Substitutions in a minibinder against a Bacillales adenylate kinase

The binder covers a surface of adenylate kinase formed by helices, a short strand and the adjoining loops. The binder has 70 residues, arranged as two helices joined by a loop. All structures are computed, and every statement about binding is a prediction from the modelled interface rather than a measurement.

Target sequence: MNIVLVSEAASGKDFTSDILTNLYGYTRYAFADEVKEVAARLFPDKYNEIIKDRKLLQEIGTKMREIDPEVWIKTLFRKIDSVKELNYKGGYAQEVIVVTDCRLPNEYEALKKAGYTFIRIVADEDVRKQRMIDRGDIFTDDDLKHHTESFYDTFECDYVIENNETEDELKSEVDRVFNAMKHKES

Starting binder: DEREREERERERYFQIRILRQMIQALQHNLYNLERSADAGSPEIQERIRLLELMIKFKQEMLRELQAELQ

Predicted complex (target, then binder):
């Protein structure tokens, strides 16, 4: 069962992804990783293992979407399809996939059409703010505003996981949702 | 024929790049799992064994693709 994780900042999406990959055998994909590969290949002096020019990533992402609004979707799906072919030829099991950075309506529609299950990770605003402070994150009201300009609230999700408590409780919530997904597939 | 050879070679380079990324991700997962608090449980040990097998097989596939380019 392939899934998409949707969340606001500091809701625990990264930790949930780690649970899925480490304990449930999921393979993580992200649209942003495709942008990073282009950046590293075409602009190695600005994006490499040492230098992470975030403005360059934003410009590459935006400018290529101006040429083809579906370019990053097509690129990610080609990568996924090539991995499916490699596993088939090698006689290995197919991947179960988690996509972690669905943000745009056409990304949502493409993943929904492909049969991905959408899971929303939610945490209370005060919990999220405290987590940012505890990590030493620096943010402004403008940073919070930019996050709310995403299409996050418009996505219909099949399951919701609340992450206001401990890591062990989050693991239990992931297990509950995973088992619910398996029963529906049966 | 020469165009077909170039296209096959390009596909092999693409597949090699993807395999390296997959191996790296699996190695990262394995590293984290081995250092987790739950590492001693039978369930986690079985996951570790499966990850080690997956890494081994993908490394073998990578070596085969690289040899085809020689």

Each mutant is built on, and compared with, the best design so far, called the template. The first template is the starting binder, which has no reliable placement on the target.

The first mutant is A25Q, in helix 1, where the alanine has no assignable contacts. With this substitution, predicted affinity will probably stay put. Q25 finds no lasting partner, and the template is unchanged.

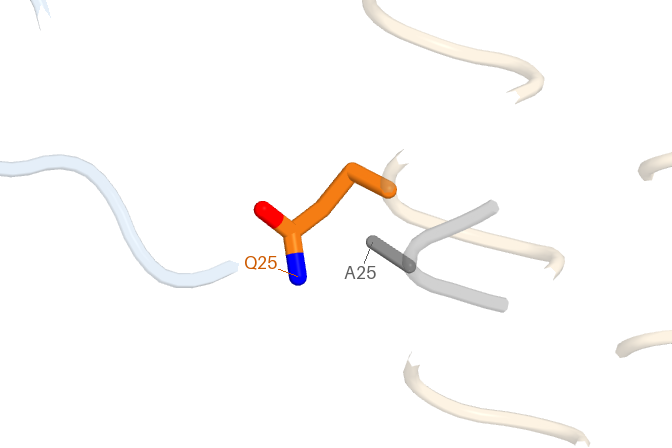
A25Q, with no target residue near enough to draw; close-ups show old side chains in gray, new ones in orange and target residues in blue. Dashes in these pictures mark polar contacts in a single prediction; only those that persist from model to model count as bonds in the text.

R17Q+L19K alters two helix 1 residues, also without known partners. This variant's predicted grip is looser than before, and it is dropped. Its placement remains uncertain, so contacts cannot explain the decline.

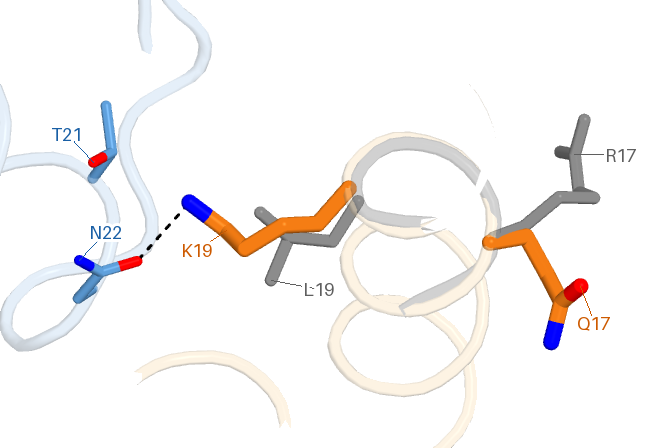
R17Q+L19K near target T21 and N22, with the old binder laid onto the new pose.

N29S+F57V shortens one side chain in each helix of the still unplaced binder. Where these substitutions are made, predicted affinity is roughly preserved. No dependable binding mode emerges, and the template stays.

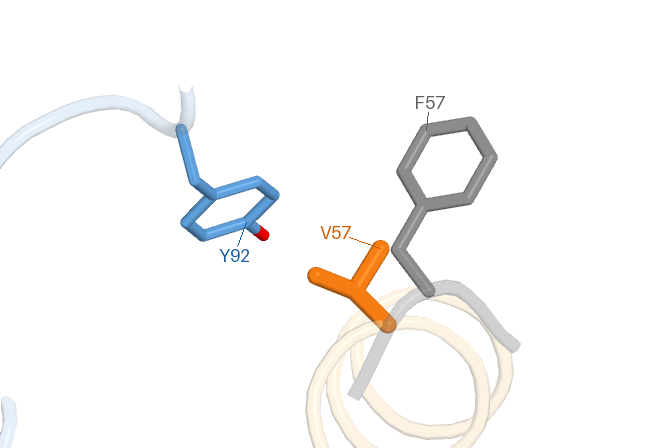
F57V near target Y92.

A25Q+M54R pairs the earlier glutamine with a replacement for M54 in helix 2, which has no defined contacts. Predicted affinity increases greatly, and this becomes the template. R54 lies against target G25, hydrogen bonds to target T27 and forms a salt bridge with target E95, while Q25 grazes target R28. Since A25Q alone made little difference, the arginine appears decisive, probably because its long, charged side chain anchors the binder at the target's loops and strand.

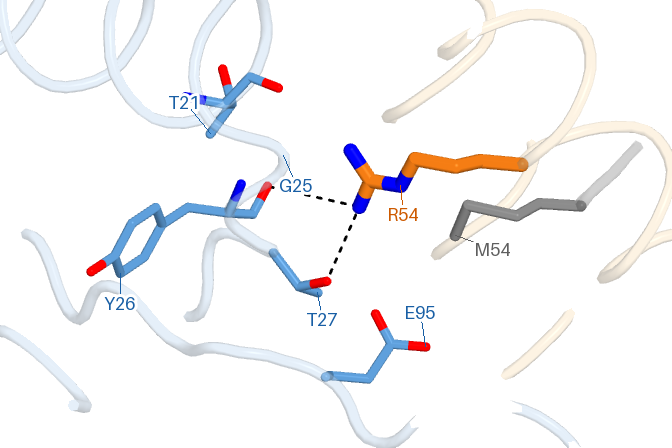
M54R with target T21, G25, Y26, T27 and E95.

I18K+D38N replaces a helix 1 isoleucine resting on target K79 and a loop aspartate paired with target K171. The modelled grip is far looser, and the mutant is discarded. The binder loses its defined placement. Setting lysine beside lysine and removing a salt bridge could each contribute.

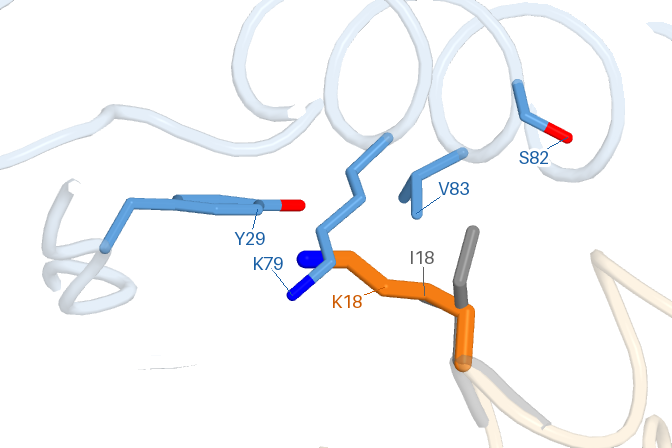
I18K with target Y29, K79, S82 and V83, the variant laid onto the earlier pose.

R54Y+F57H+M61R+L65F reworks helix 2. R54 contacts target G25, T27 and E95, while F57, M61 and L65 together cover target Y92 and L86. Predicted affinity falls steeply, and the template stands. No reliable pose remains, plausibly because the arginine's bonds disappear just as polar groups enter a hydrophobic patch.

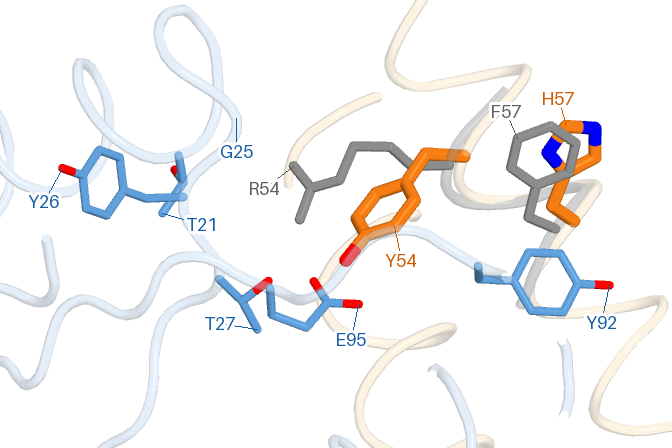
R54Y+F57H with target T21, G25, Y26, T27, Y92 and E95, the variant laid onto the earlier pose.

Q21R+L33M+D38E+R54I changes the same arginine along with Q21, hydrogen bonded to target K79, L33, packed against target N22, and D38, paired with target K171. Affinity is expected to decrease sharply, and none is kept. The placement is again uncertain. Isoleucine cannot make the arginine's polar contacts, and R21 may repel target K79, but the effects are not separable.

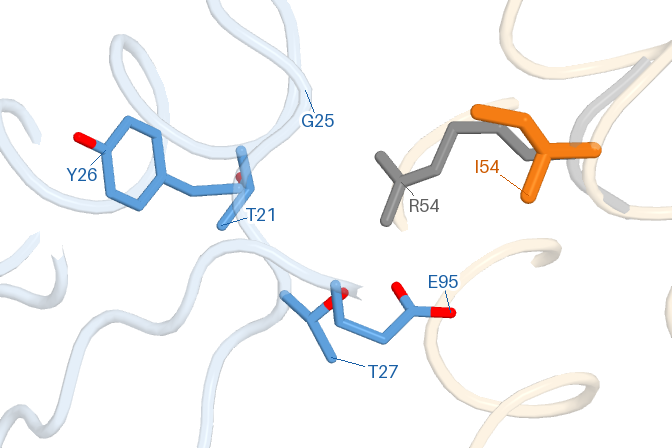
R54I with target T21, G25, Y26, T27 and E95, the variant laid onto the earlier pose.

R54V changes only the residue that reaches target G25, T27 and E95. This variant's predicted grip is much looser, so arginine stays. V54 holds no steady contact, and binder K58 also loses its salt bridge to target E95. Reach and hydrogen bonding together seem necessary, which fits the poor showing of the designs with methionine, tyrosine or isoleucine here.

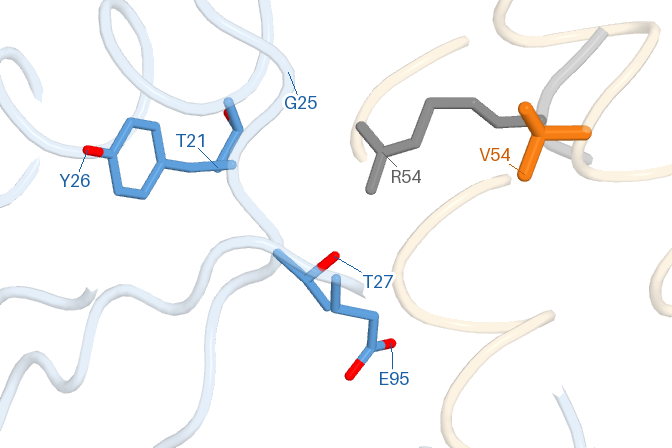
R54V with target T21, G25, Y26, T27 and E95.

Q15Y+R17A+Q25S+L33A runs along helix 1. Q15 contacts target S82 and L86, R17 pairs with target E34 near the like-charged target R41, Q25 brushes target R28, and L33 meets target N22. Computed affinity drops heavily, and the set is rejected. The binder has no settled position, perhaps because shortening three side chains removes too much contact.

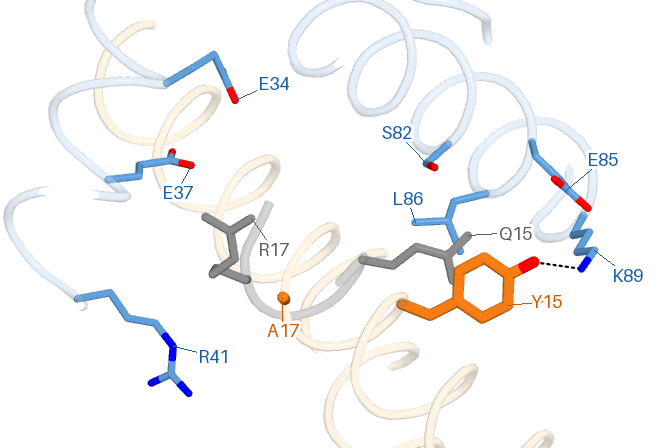
Q15Y+R17A with target E34, E37, R41, S82, E85, L86 and K89.

M22L replaces a helix 1 methionine lying against target V83. Predicted affinity increases, making this the template. L22 keeps that contact and binder Q25 now packs against target R28, although binder R54 gives up its salt bridge to target E95. The more compact leucine may let the helix sit better, and that salt bridge appears dispensable.

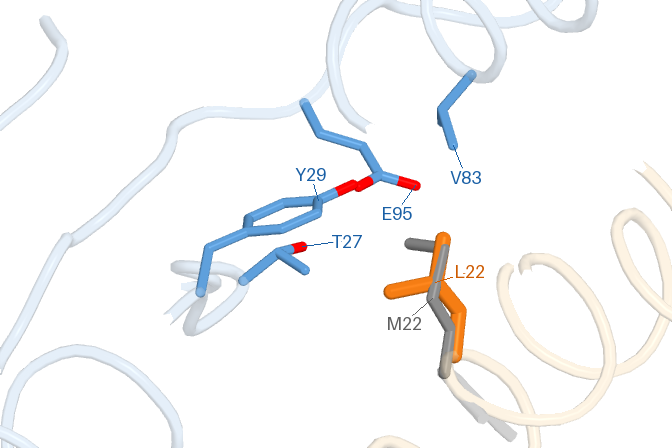
M22L with target T27, Y29, V83 and E95.

E43Y+F57M alters helix 2, where E43 has no regular partner and F57 rests on target Y92. The modelled grip is tighter than before, and both are carried forward. Y43 skims target L23, M57 stays on target Y92, and binder L22 shifts from target V83 to T27. Binder E11 and R12 approach like charges, so the contacts do not clearly explain the gain or assign it to either substitution.

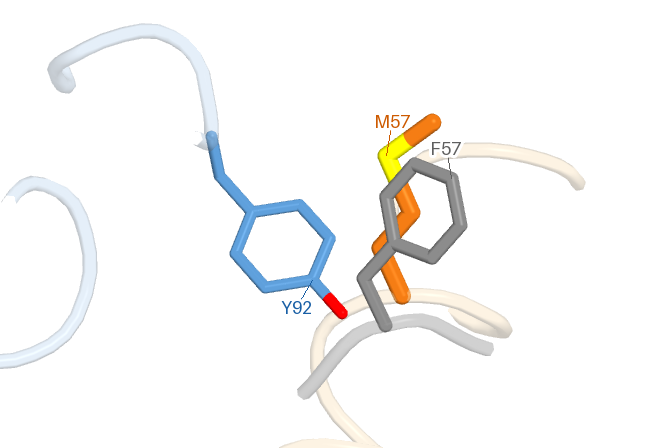
F57M beside target Y92.

F14R+I44V+M61L+L62I spans both helices. F14 lies against target R78, K79 and S82, I44 just reaches target L23, M61 covers target L86, N87 and Y92, and L62 has no consistent contact. Predicted affinity climbs, and all four enter the template. R14 hydrogen bonds to target S82, L61 retains target L86 and Y92, and V44 and I62 make no steady contacts. Binder L22 now meets target Y29 and V83, and the like-charge approaches of binder E11 and R12 disappear. Better overall seating is a plausible cause, with no single substitution isolated.

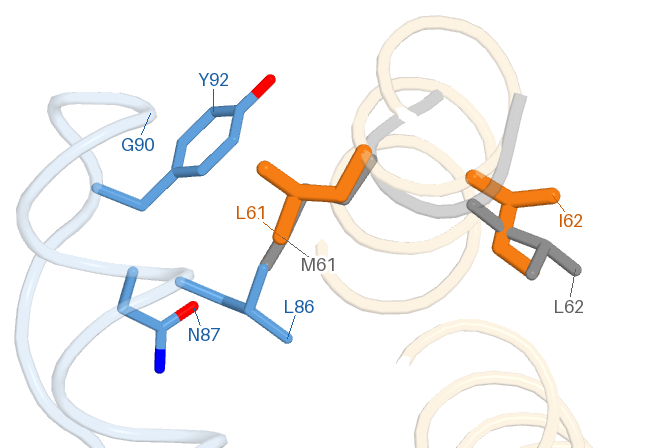
M61L+L62I with target L86, N87, G90 and Y92.

L19I+Q25E changes two helix 1 residues: L19 packs against target L86, and Q25 lies along target R28 and hydrogen bonds to its backbone. Affinity is expected to decrease greatly, so neither is adopted. I19 still meets target L86, and E25 forms a salt bridge with target R28, but the backbone bond is gone. Glutamate lacks glutamine's side-chain hydrogen bond donor, which may matter here. Binder N29 and L33 also lose contacts with target T21, N22 and L23.

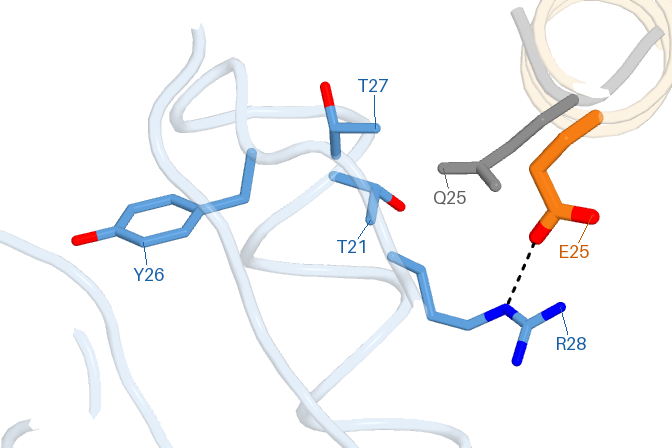
Q25E with target T21, Y26, T27 and R28.

R47M+L61D alters helix 2, where R47 packs against target L23 and bonds to its backbone, and L61 covers target L86 and Y92. The predicted grip is far looser, and the template is retained. Both new residues make only glancing contacts. Binder Y43 picks up a backbone bond to target L23, but binder N29 loses its hydrogen bonds to target T21 and N22. A short, charged aspartate probably suits the hydrophobic patch poorly, though losing the arginine may also count.

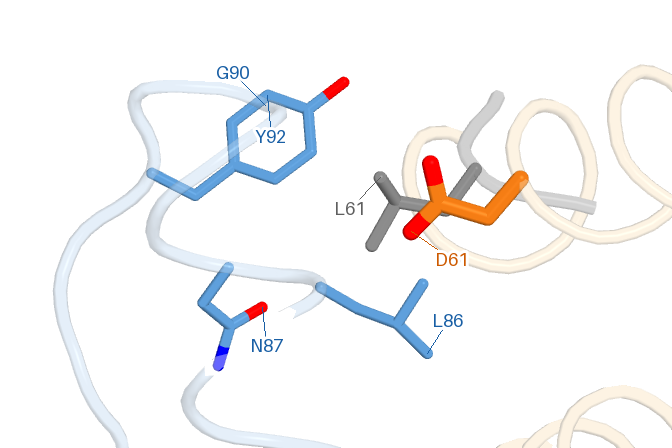
L61D with target L86, N87, G90 and Y92.

I18F+L65Q replaces the helix 1 isoleucine on target K79 and the helix 2 leucine on target L86. Computed affinity slips, and the pair is set aside. F18 spreads over target K79 and S82, and Q65 still touches target L86. Binder E11 and Q15 gain bonds to target S82 as R14 loses its own, and binder L33 leaves target L23. The bulky ring may shift helix 1, or glutamine may be an inferior partner for leucine.

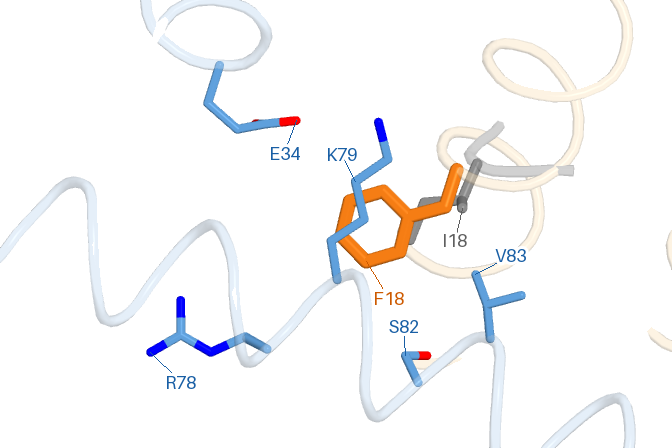
I18F with target E34, R78, K79, S82 and V83.

R17V+Q21E+L33F+R47L changes four contacting residues. In helix 1, R17 pairs with target E37, Q21 hydrogen bonds to target E37 and K79, and L33 rests on target N22 and L23; in helix 2, R47 holds target L23. Predicted affinity decreases sharply, and the template stays. No trustworthy pose survives. Removing two arginines and placing a glutamate near target E37 are likely contributors.

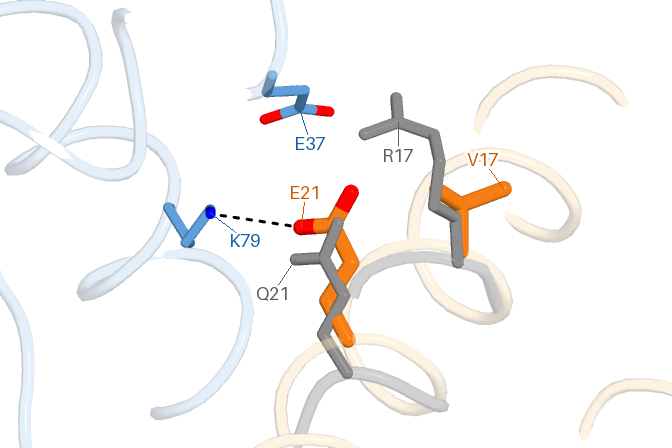
Q21E+R17V with target E37 and K79.

L22F enlarges the helix 1 residue lying between target Y29 and V83. This variant's modelled grip is looser than before, so leucine is kept. F22 touches target T27, Y29 and K79 but not V83, while binder N29 and L33 lose packing against target T21 and L23. With leucine ahead of both methionine and phenylalanine, the site seems to prefer a compact, branched hydrophobic side chain.

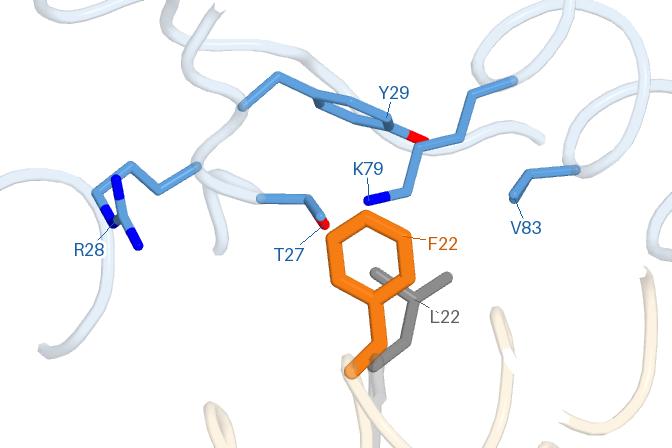
L22F with target T27, R28, Y29, K79 and V83.

The best design overall carries F14R+M22L+A25Q+E43Y+I44V+M54R+F57M+M61L+L62I. It has a confidently modelled interface and is predicted to bind far better than the start.

Final binder: DEREREERERERYRQIRILRQLIQQLQHNLYNLERSADAGSPYVQERIRLLELRIKMKQELIRELQAELQ

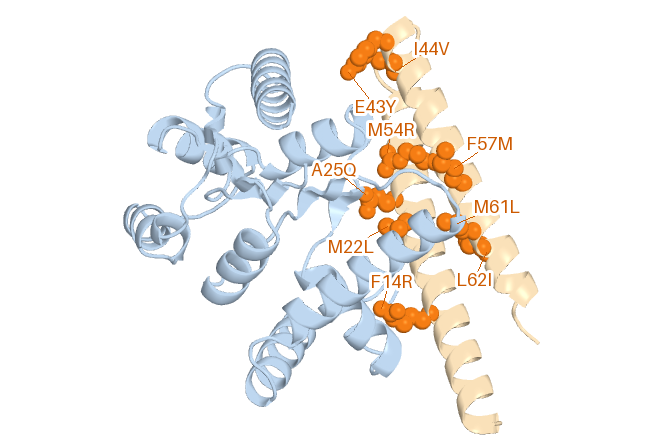
The final complex, with the target pale blue, the binder pale orange and side chains that differ from the start as orange spheres.

The predictions most clearly favor arginine at binder position 54, bonding to target T27 and the backbone of target G25, and leucine at position 22, against target Y29 and V83. With less direct evidence, they favor hydrophobic packing by binder L19, M57, L61 and L65 over the patch at target L86 and Y92, by binder I18 on target K79, and by binder L33 on target N22 and L23. Around these, the favored design uses polar side chains: binder R14 to target S82, R17 and Q21 to target E37, Q25 to the target R28 backbone, N29 to target T21 and N22, R47 to the target L23 backbone, and K58 to target E95.

The predictions disfavor a short hydrophobic residue at position 54 and an aromatic ring at 22. Judging from combined substitutions, they also disfavor charge at 18 or 61 and glutamate in place of Q21 or Q25. A new salt bridge or a broader local contact is not enough, and poorer mutants repeatedly loosen the hold of binder N29 and L33 on target T21, N22 and L23.